# Refining a minibinder against an HTH domain-containing protein

Target, an HTH domain-containing protein from Bacillales: MIALRPNGTKHSIGEINPNMIENNEFLDNQGTFYKLAFFIQLKFRDFIVNITHSENTIFSNKDVEEIDILENLRKAASSDISVNNFALVKYYLEKLFYEMTETGVLEFCYRSNYLVSSKELGEKMGVSRATIKRYVDNGMETVNKKGIGHKHYPKHNAFYWKDSVWALRIQALQQNFKLRDQSKTNLIEEIKKEIQEYEKQYGGPFNKVFADVVNGKLDIYDLDEPDDYKDWRDLLNDLEKVQGNNL

Starting binder, 92 residues: RSKKKALLFMELMFDMLEELQQMYEKNKKEKKDDDDDDDDDDDDDDEIERRFRQLRFFLYEEIYYFLQNYESEEMKEAKKKFEELVKDIKKR

Here is the predicted structure of the unmutated complex.
Amino acid sequence: MIALRPNGTKHSIGEINPNMIENNEFLDNQGTFYKLAFFIQLKFRDFIVNITHSENTIFSNKDVEEIDILENLRKAASSDISVNNFALVKYYLEKLFYEMTETGVLEFCYRSNYLVSSKELGEKMGVSRATIKRYVDNGMETVNKKGIGHKHYPKHNAFYWKDSVWALRIQALQQNFKLRDQSKTNLIEEIKKEIQEYEKQYGGPFNKVFADVVNGKLDIYDLDEPDDYKDWRDLLNDLEKVQGNNL
Amino acid sequence: RSKKKALLFMELMFDMLEELQQMYEKNKKEKKDDDDDDDDDDDDDDEIERRFRQLRFFLYEEIYYFLQNYESEEMKEAKKKFEELVKDIKKR
Repeated sequence: MIALRPNGTKHSIGEINPNMIENNEFLDNQGTFYKLAFFIQLKFRDFIVNITHSENTIFSNKDVEEIDILENLRKAASSDISVNNFALVKYYLEKLFYEMTETGVLEFCYRSNYLVSSKELGEKMGVSRATIKRYVDNGMETVNKKGIGHKHYPKHNAFYWKDSVWALRIQALQQNFKLRDQSKTNLIEEIKKEIQEYEKQYGGPFNKVFADVVNGKLDIYDLDEPDDYKDWRDLLNDLEKVQGNNL
Repeated sequence: RSKKKALLFMELMFDMLEELQQMYEKNKKEKKDDDDDDDDDDDDDDEIERRFRQLRFFLYEEIYYFLQNYESEEMKEAKKKFEELVKDIKKR
């Protein structure tokens, strides 16, 4: 999930800066992206208030490596105004932003009528609220309104999370942004937090809980939860790699 | 920038300009149909119309600069599409 920061930026993406014309840089990535974002704000103005980016955003003028990003964005952006087409536009615009920038995140500010409760989303998707919670744990986008104690959900979640291929695409895109903007210290703390969750769940450290697997007495595939073993092991390995580069 | 990617960006700019013109004309028609009893709420409609014109101008300028800097057989069709679009906008 890309974090929302409605108060972090000095100007809206939708405002075109006249200095872009005077720079004589033809088809530069920043100017091109701003025109696309401004168009999307106008076309989908019933869904969103604006599109912004974080103040630490640095545009590069590298060529976009994946040509299918532009082709799919073009197809989605020229289609009917619908929640599903907006989901496609949002995804490919975020991919384009990632390729055109070295740092920063893209943020969408949604209109209130575009947001639903977890109950409403579950009914639309044909799933329980527990399933919605599992999707949120895996990266389903949420919005926290000030003064309201429960989360709200953009309507396009139904498109992304009804299809396992799309859910994986969203998670992969989120991971790309997360890794490039995450400091080494924040990465260490996040890994430690996830390890602590496993230690609480199993009542002890990895080497005690899975001693028989570590010692070769039990095959990984004979475990009740072999994915938990693999995920916990990978976290421990990741922590060692990051901490081994400290100092 | 590679020539193929530049063409894809320009085709995207053409598509945006064409659709922007359609949205502009639809918005103008809906404003005209709703004017009978309106009090002073023209500020939102005027701002939307201003943003349409602003984006149209910047797309027009970028496409114009592209066509002046890329003279090739692949660009002849893009130039023709652009000139047809400009002609249609001027009729309005």

The site is a mostly helical surface where the target's hydrophobic L36, F38, F39, L42, I67 and L70 lie among its charged K35, K43, D63 and R74. The binder covers it mainly with its first two helices. No experimental measurements are involved, so all structures and binding effects are computational predictions.

Each candidate is built on the best design so far and compared with it. Substitutions always refer to the binder.

## 1. Q54E + Y70L

Q54, in helix 2, has no stable target contact, while Y70, in a loop, rests against target F26. The pair is predicted to weaken binding and is dropped. E54 reaches target P6, but L70 only grazes target I21, and binder M10 and M13 each lose a contact. Giving up the aromatic pairing with F26 may contribute.

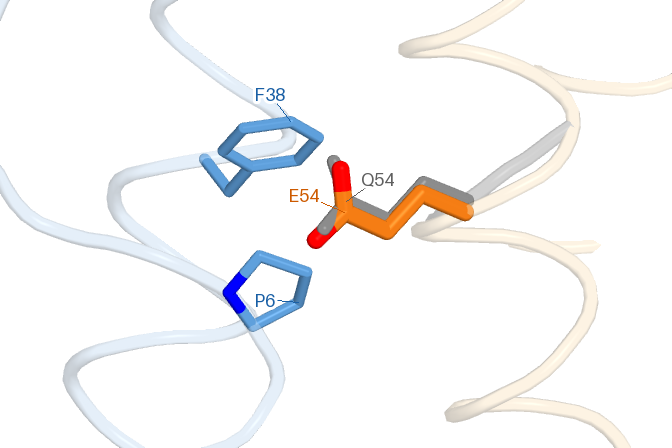
Q54E near target P6 and F38, with the old side chain gray, the new one orange and target residues blue. Only one of the repeated predictions is pictured each time, with dashes for its possible hydrogen bonds; the description keeps to bonds found in a majority of the models.

## 2. E19R + L55I

E19, in helix 1, touches target F39 and forms a salt bridge with K43. L55, in helix 2, lies against target K35, F38 and F39. The result is a large predicted loss, with no reliable binding pose. Arginine would put a positive charge beside K43, and branched isoleucine may fit the helix less well, so either could be responsible.

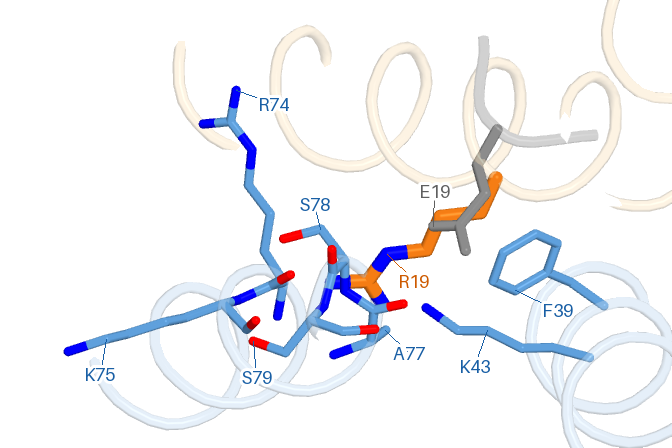
E19R with target F39, K43 and R74.

## 3. L20A

L20, in helix 1, only brushes target F39 and L42. Alanine here scores far below the best design so far, and the complex cannot be modelled with confidence. Such light contacts do not explain the loss, though the side chain may help support the binder's own helices.

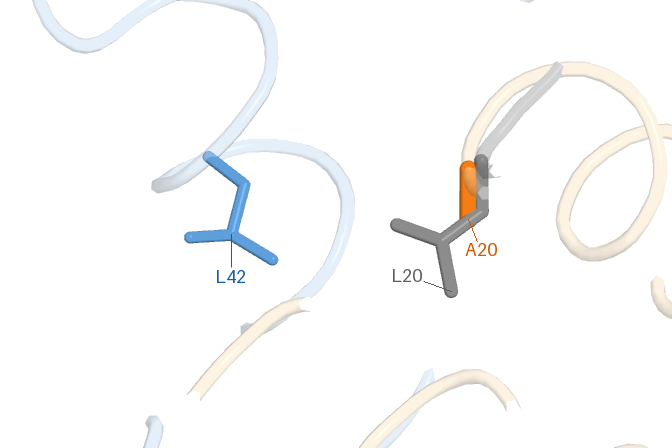
L20A beside target L42.

## 4. K5Y + L20N

K5, early in helix 1, touches target D63 and I67 and hydrogen-bonds to the backbone of V64. L20 skims target F39 and L42. Together the substitutions give a predicted gain, and both are carried forward.

Y5 lies against target D63, V64 and L70, while N20 remains peripheral. Binder R1 and S2 add polar contacts with target D63, and R1 also bonds to the backbone of N61. An aromatic ring plausibly suits the hydrophobic V64 and L70, but neither substitution is tested alone.

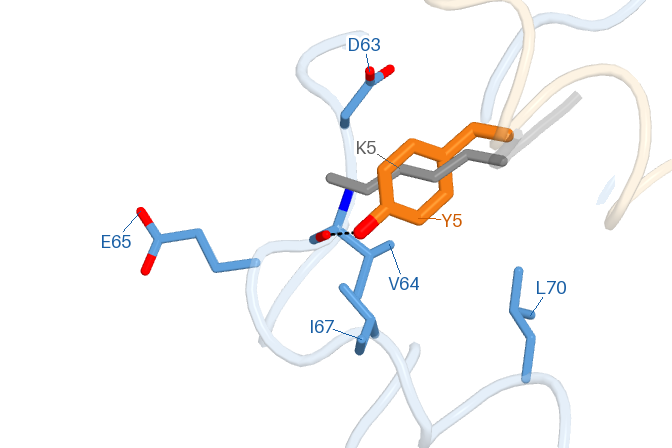
K5Y among target D63, V64, I67 and L70.

## 5. F58Y + L59F

In helix 2, F58 currently touches target P18 and E22, and L59 touches K35. Predicted binding is essentially unchanged, so neither substitution is kept. Y58 shifts to target I16, I21 and K35, and F59 adds F39. These contacts may be offset elsewhere, as binder E62 lets go of target L27 and binder R51 loses its salt bridge with target E15.

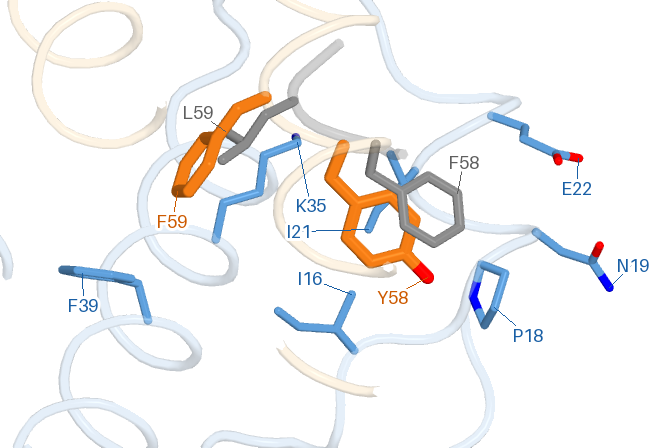
F58Y + L59F with target I16, I21, K35 and F39.

## 6. M10N

M10, in helix 1, lightly touches target L27. Asparagine is predicted to be harmful and is not retained. N10 has no lasting target contact, which suggests that even a marginal hydrophobic contact is useful, although asparagine's poor helix propensity could also matter.

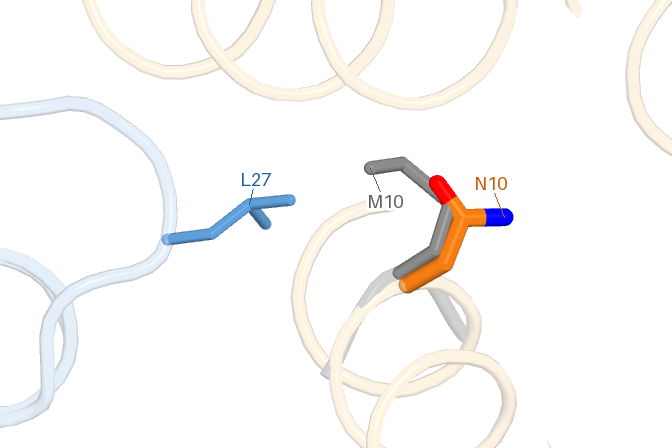
M10N near target L27.

## 7. R51K

R51, in helix 2, lies on target F38 and L42 and forms a salt bridge with E15. Lysine is predicted to strengthen binding and joins the best design so far. K51 keeps both hydrophobic contacts without the salt bridge, so that bridge appears dispensable. A slimmer side chain may sit more comfortably here, but the contacts alone do not account for the gain.

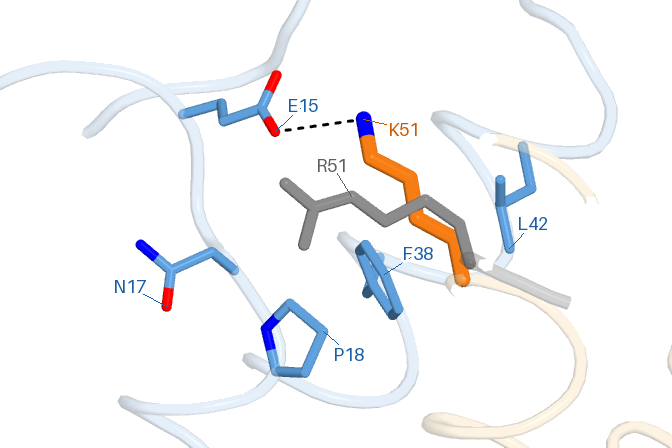
R51K with target E15, F38 and L42.

## 8. Y5F + K51W

Y5 touches target D63, V64 and L70, and K51 touches target F38 and L42. This candidate shows a large predicted loss and is discarded. F5, lacking the hydroxyl, no longer reaches D63, and binder S2 loses its hydrogen bond there. W51 keeps only F38, perhaps because its rigid rings cannot follow the surface. The two effects cannot be separated.

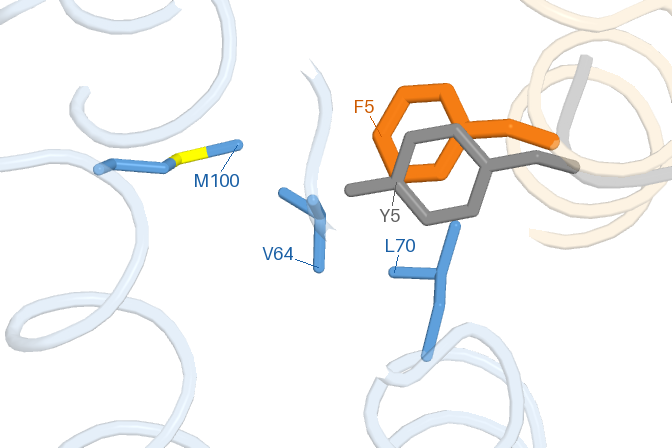
Y5F with target V64, L70 and M100.

## 9. D33E + K51N

D33, in helix 1, makes no persistent target contact, whereas K51 rests on target F38 and L42. The pair scores about level with the best design so far, which stays in place. E33 remains clear of the target, and N51 keeps both of lysine's partners. Position 51 therefore seems not to require a positive charge.

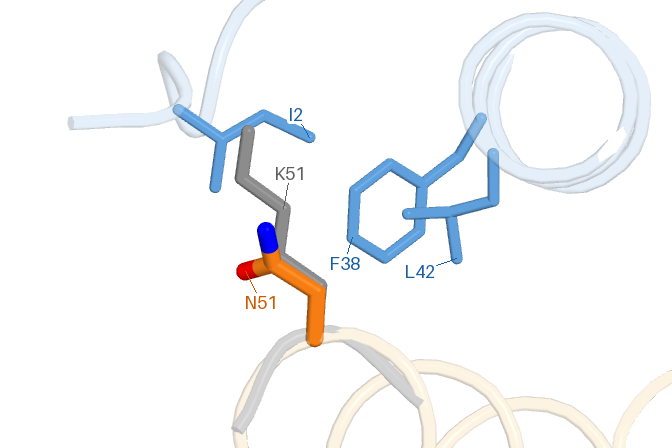
K51N beside target F38 and L42.

## 10. L59D

L59 leans against target K35. Aspartate is predicted to weaken binding sharply, leaving no dependable pose. An acid beside a lysine looks attractive, but leucine probably packs against the lysine's hydrocarbon stem, where a partly buried charge would be costly.

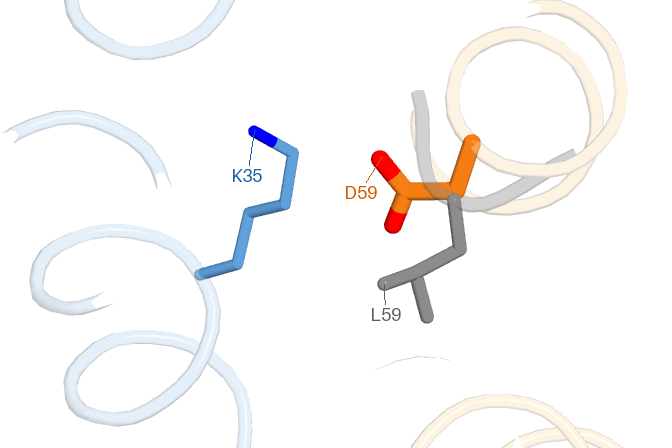
L59D next to target K35.

## 11. D15N + E19Q

In helix 1, D15 forms a salt bridge with target R74, and E19 forms one with K43 while touching F39. Swapping both acids for amides is predicted to be harmless, but offers no gain and is not kept.

N15 touches R74 and hydrogen-bonds to target S78. Q19 still touches F39 and hydrogen-bonds to K43 and the backbone of target A77. These bonds apparently compensate for the lost salt bridges, including the one from binder E11 to R74.

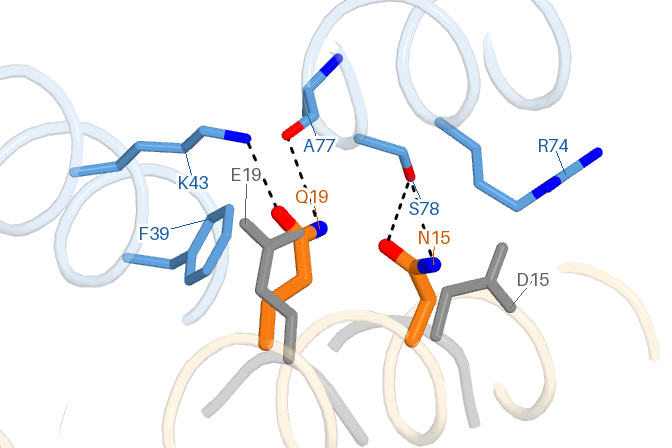
D15N + E19Q with target K43, R74, A77 and S78.

## 12. N20Y

N20 makes only glancing contact with target F39 and L42. Tyrosine scores far below it. Y20 finds no stable target partner, and binder S2, L59 and E62 each lose a contact. The bulky ring may disturb how the binder's helices sit together.

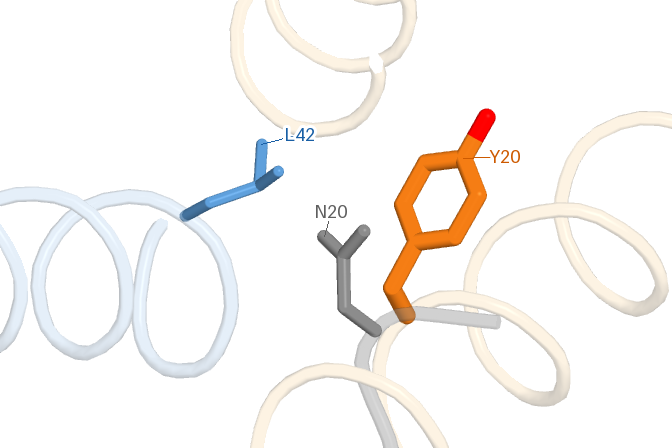
N20Y near target L42.

## 13. N20D

The same lightly contacting asparagine, beside target F39 and L42, now becomes aspartate. The predicted loss is large. D20 just grazes F39, so contacts say little about why. Since the two residues are nearly the same size, the likely problem is a charge in hydrophobic surroundings.

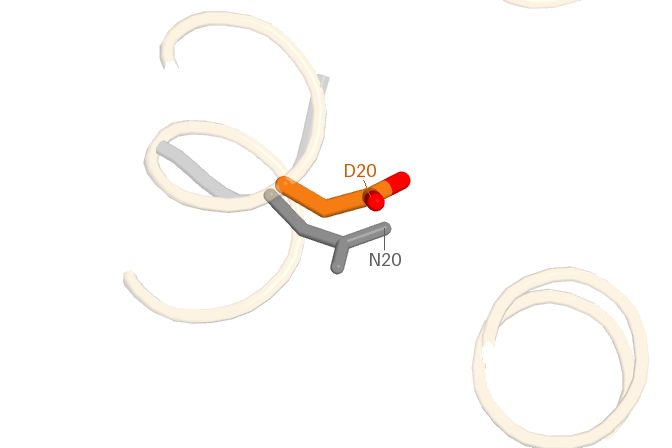
N20D in the binder.

## 14. E19R + E61V

E19 touches target F39 and pairs with K43, while E61, in helix 2, skims target F26. The combination is predicted to be very harmful, and no trustworthy pose emerges. Both candidates containing E19R fare this way, whereas glutamine is tolerated. Repulsion from K43 fits that pattern, though E19R is never tested alone.

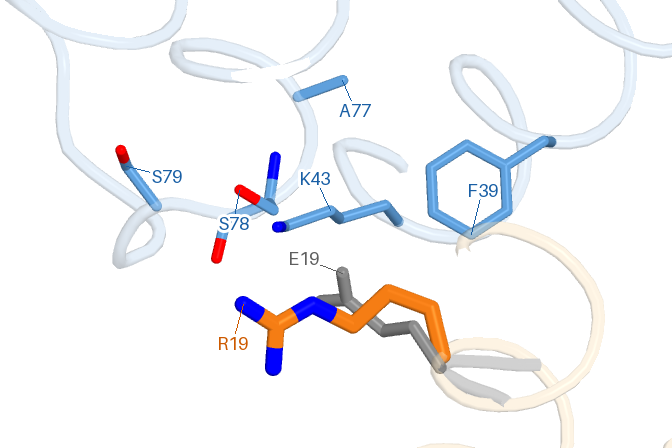
E19R with target F39, K43 and S78.

## 15. L59W

Tryptophan replaces the leucine that lies against target K35. Binding is predicted to be much weaker, and the pose is uncertain. Phenylalanine is tolerated here alongside F58Y, so the position seems to accept a hydrophobic side chain only up to a certain size.

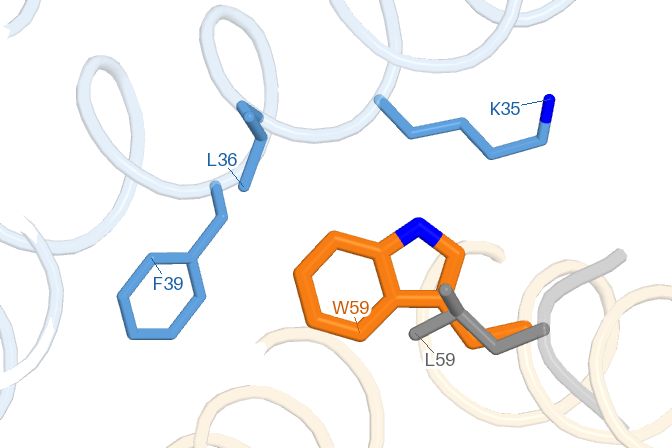
L59W among target K35, L36 and F39.

## 16. F9L + L12F

In helix 1, F9 touches target L27, T32, L70 and M100, and L12 touches target L36 and R74. This exchange brings a predicted gain, and both substitutions are kept.

L9 gives up only M100, while F12 keeps leucine's partners and adds target L70, L73 and A77. Binder L8 also reaches target E71, although S2 and Y5 lose contact with D63. Moving the ring one turn along the helix probably fills the hydrophobic surface better, but the credit belongs to the pair.

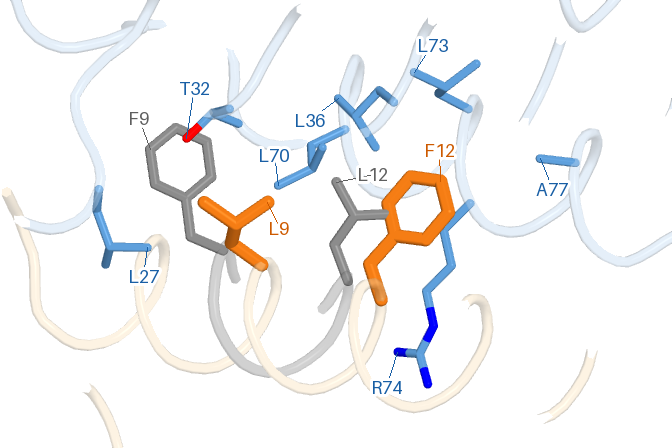
F9L + L12F with target T32, L36, L70, L73 and A77.

## The resulting design

The best design overall carries K5Y + F9L + L12F + L20N + R51K. It scores far above the starting binder in predicted binding, and its interface is modelled with confidence.

Final sequence: RSKKYALLLMEFMFDMLEENQQMYEKNKKEKKDDDDDDDDDDDDDDEIERKFRQLRFFLYEEIYYFLQNYESEEMKEAKKKFEELVKDIKKR

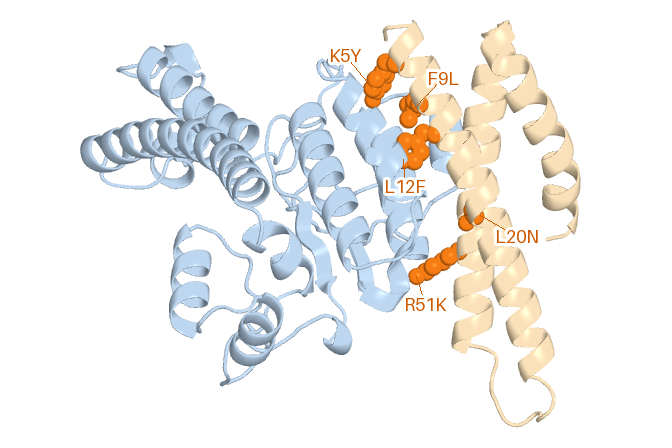
The final complex, with the target pale blue, the binder pale orange and the side chains changed from the start as orange spheres.

## What this target wants

The predictions favor a hydrophobic face on helix 1. Binder Y5, L8, L9, F12 and M16 cover the target from V64, I67 and L70 to L36 and F39, with rings at positions 5 and 12 and leucine at 9. Binder M10 is better left hydrophobic than changed to asparagine.

On helix 2, binder K51, F52 and L55 cover target F38, F39 and L42, with lysine preferred to arginine at 51. Binder L59 and E62 meet target K35, and position 59 appears to need a medium-sized hydrophobic residue. Binder Y65, F66 and Y70 gather around target F26.

Facing target R74 and K43, the predictions accept either acids or amides at binder positions 15 and 19. They argue against aspartate or tryptophan at 59 and, less certainly, arginine at 19. Position 20 is sensitive despite hardly touching the target: medium-sized, uncharged leucine or asparagine is tolerated, while alanine, tyrosine and aspartate each bring a large predicted loss.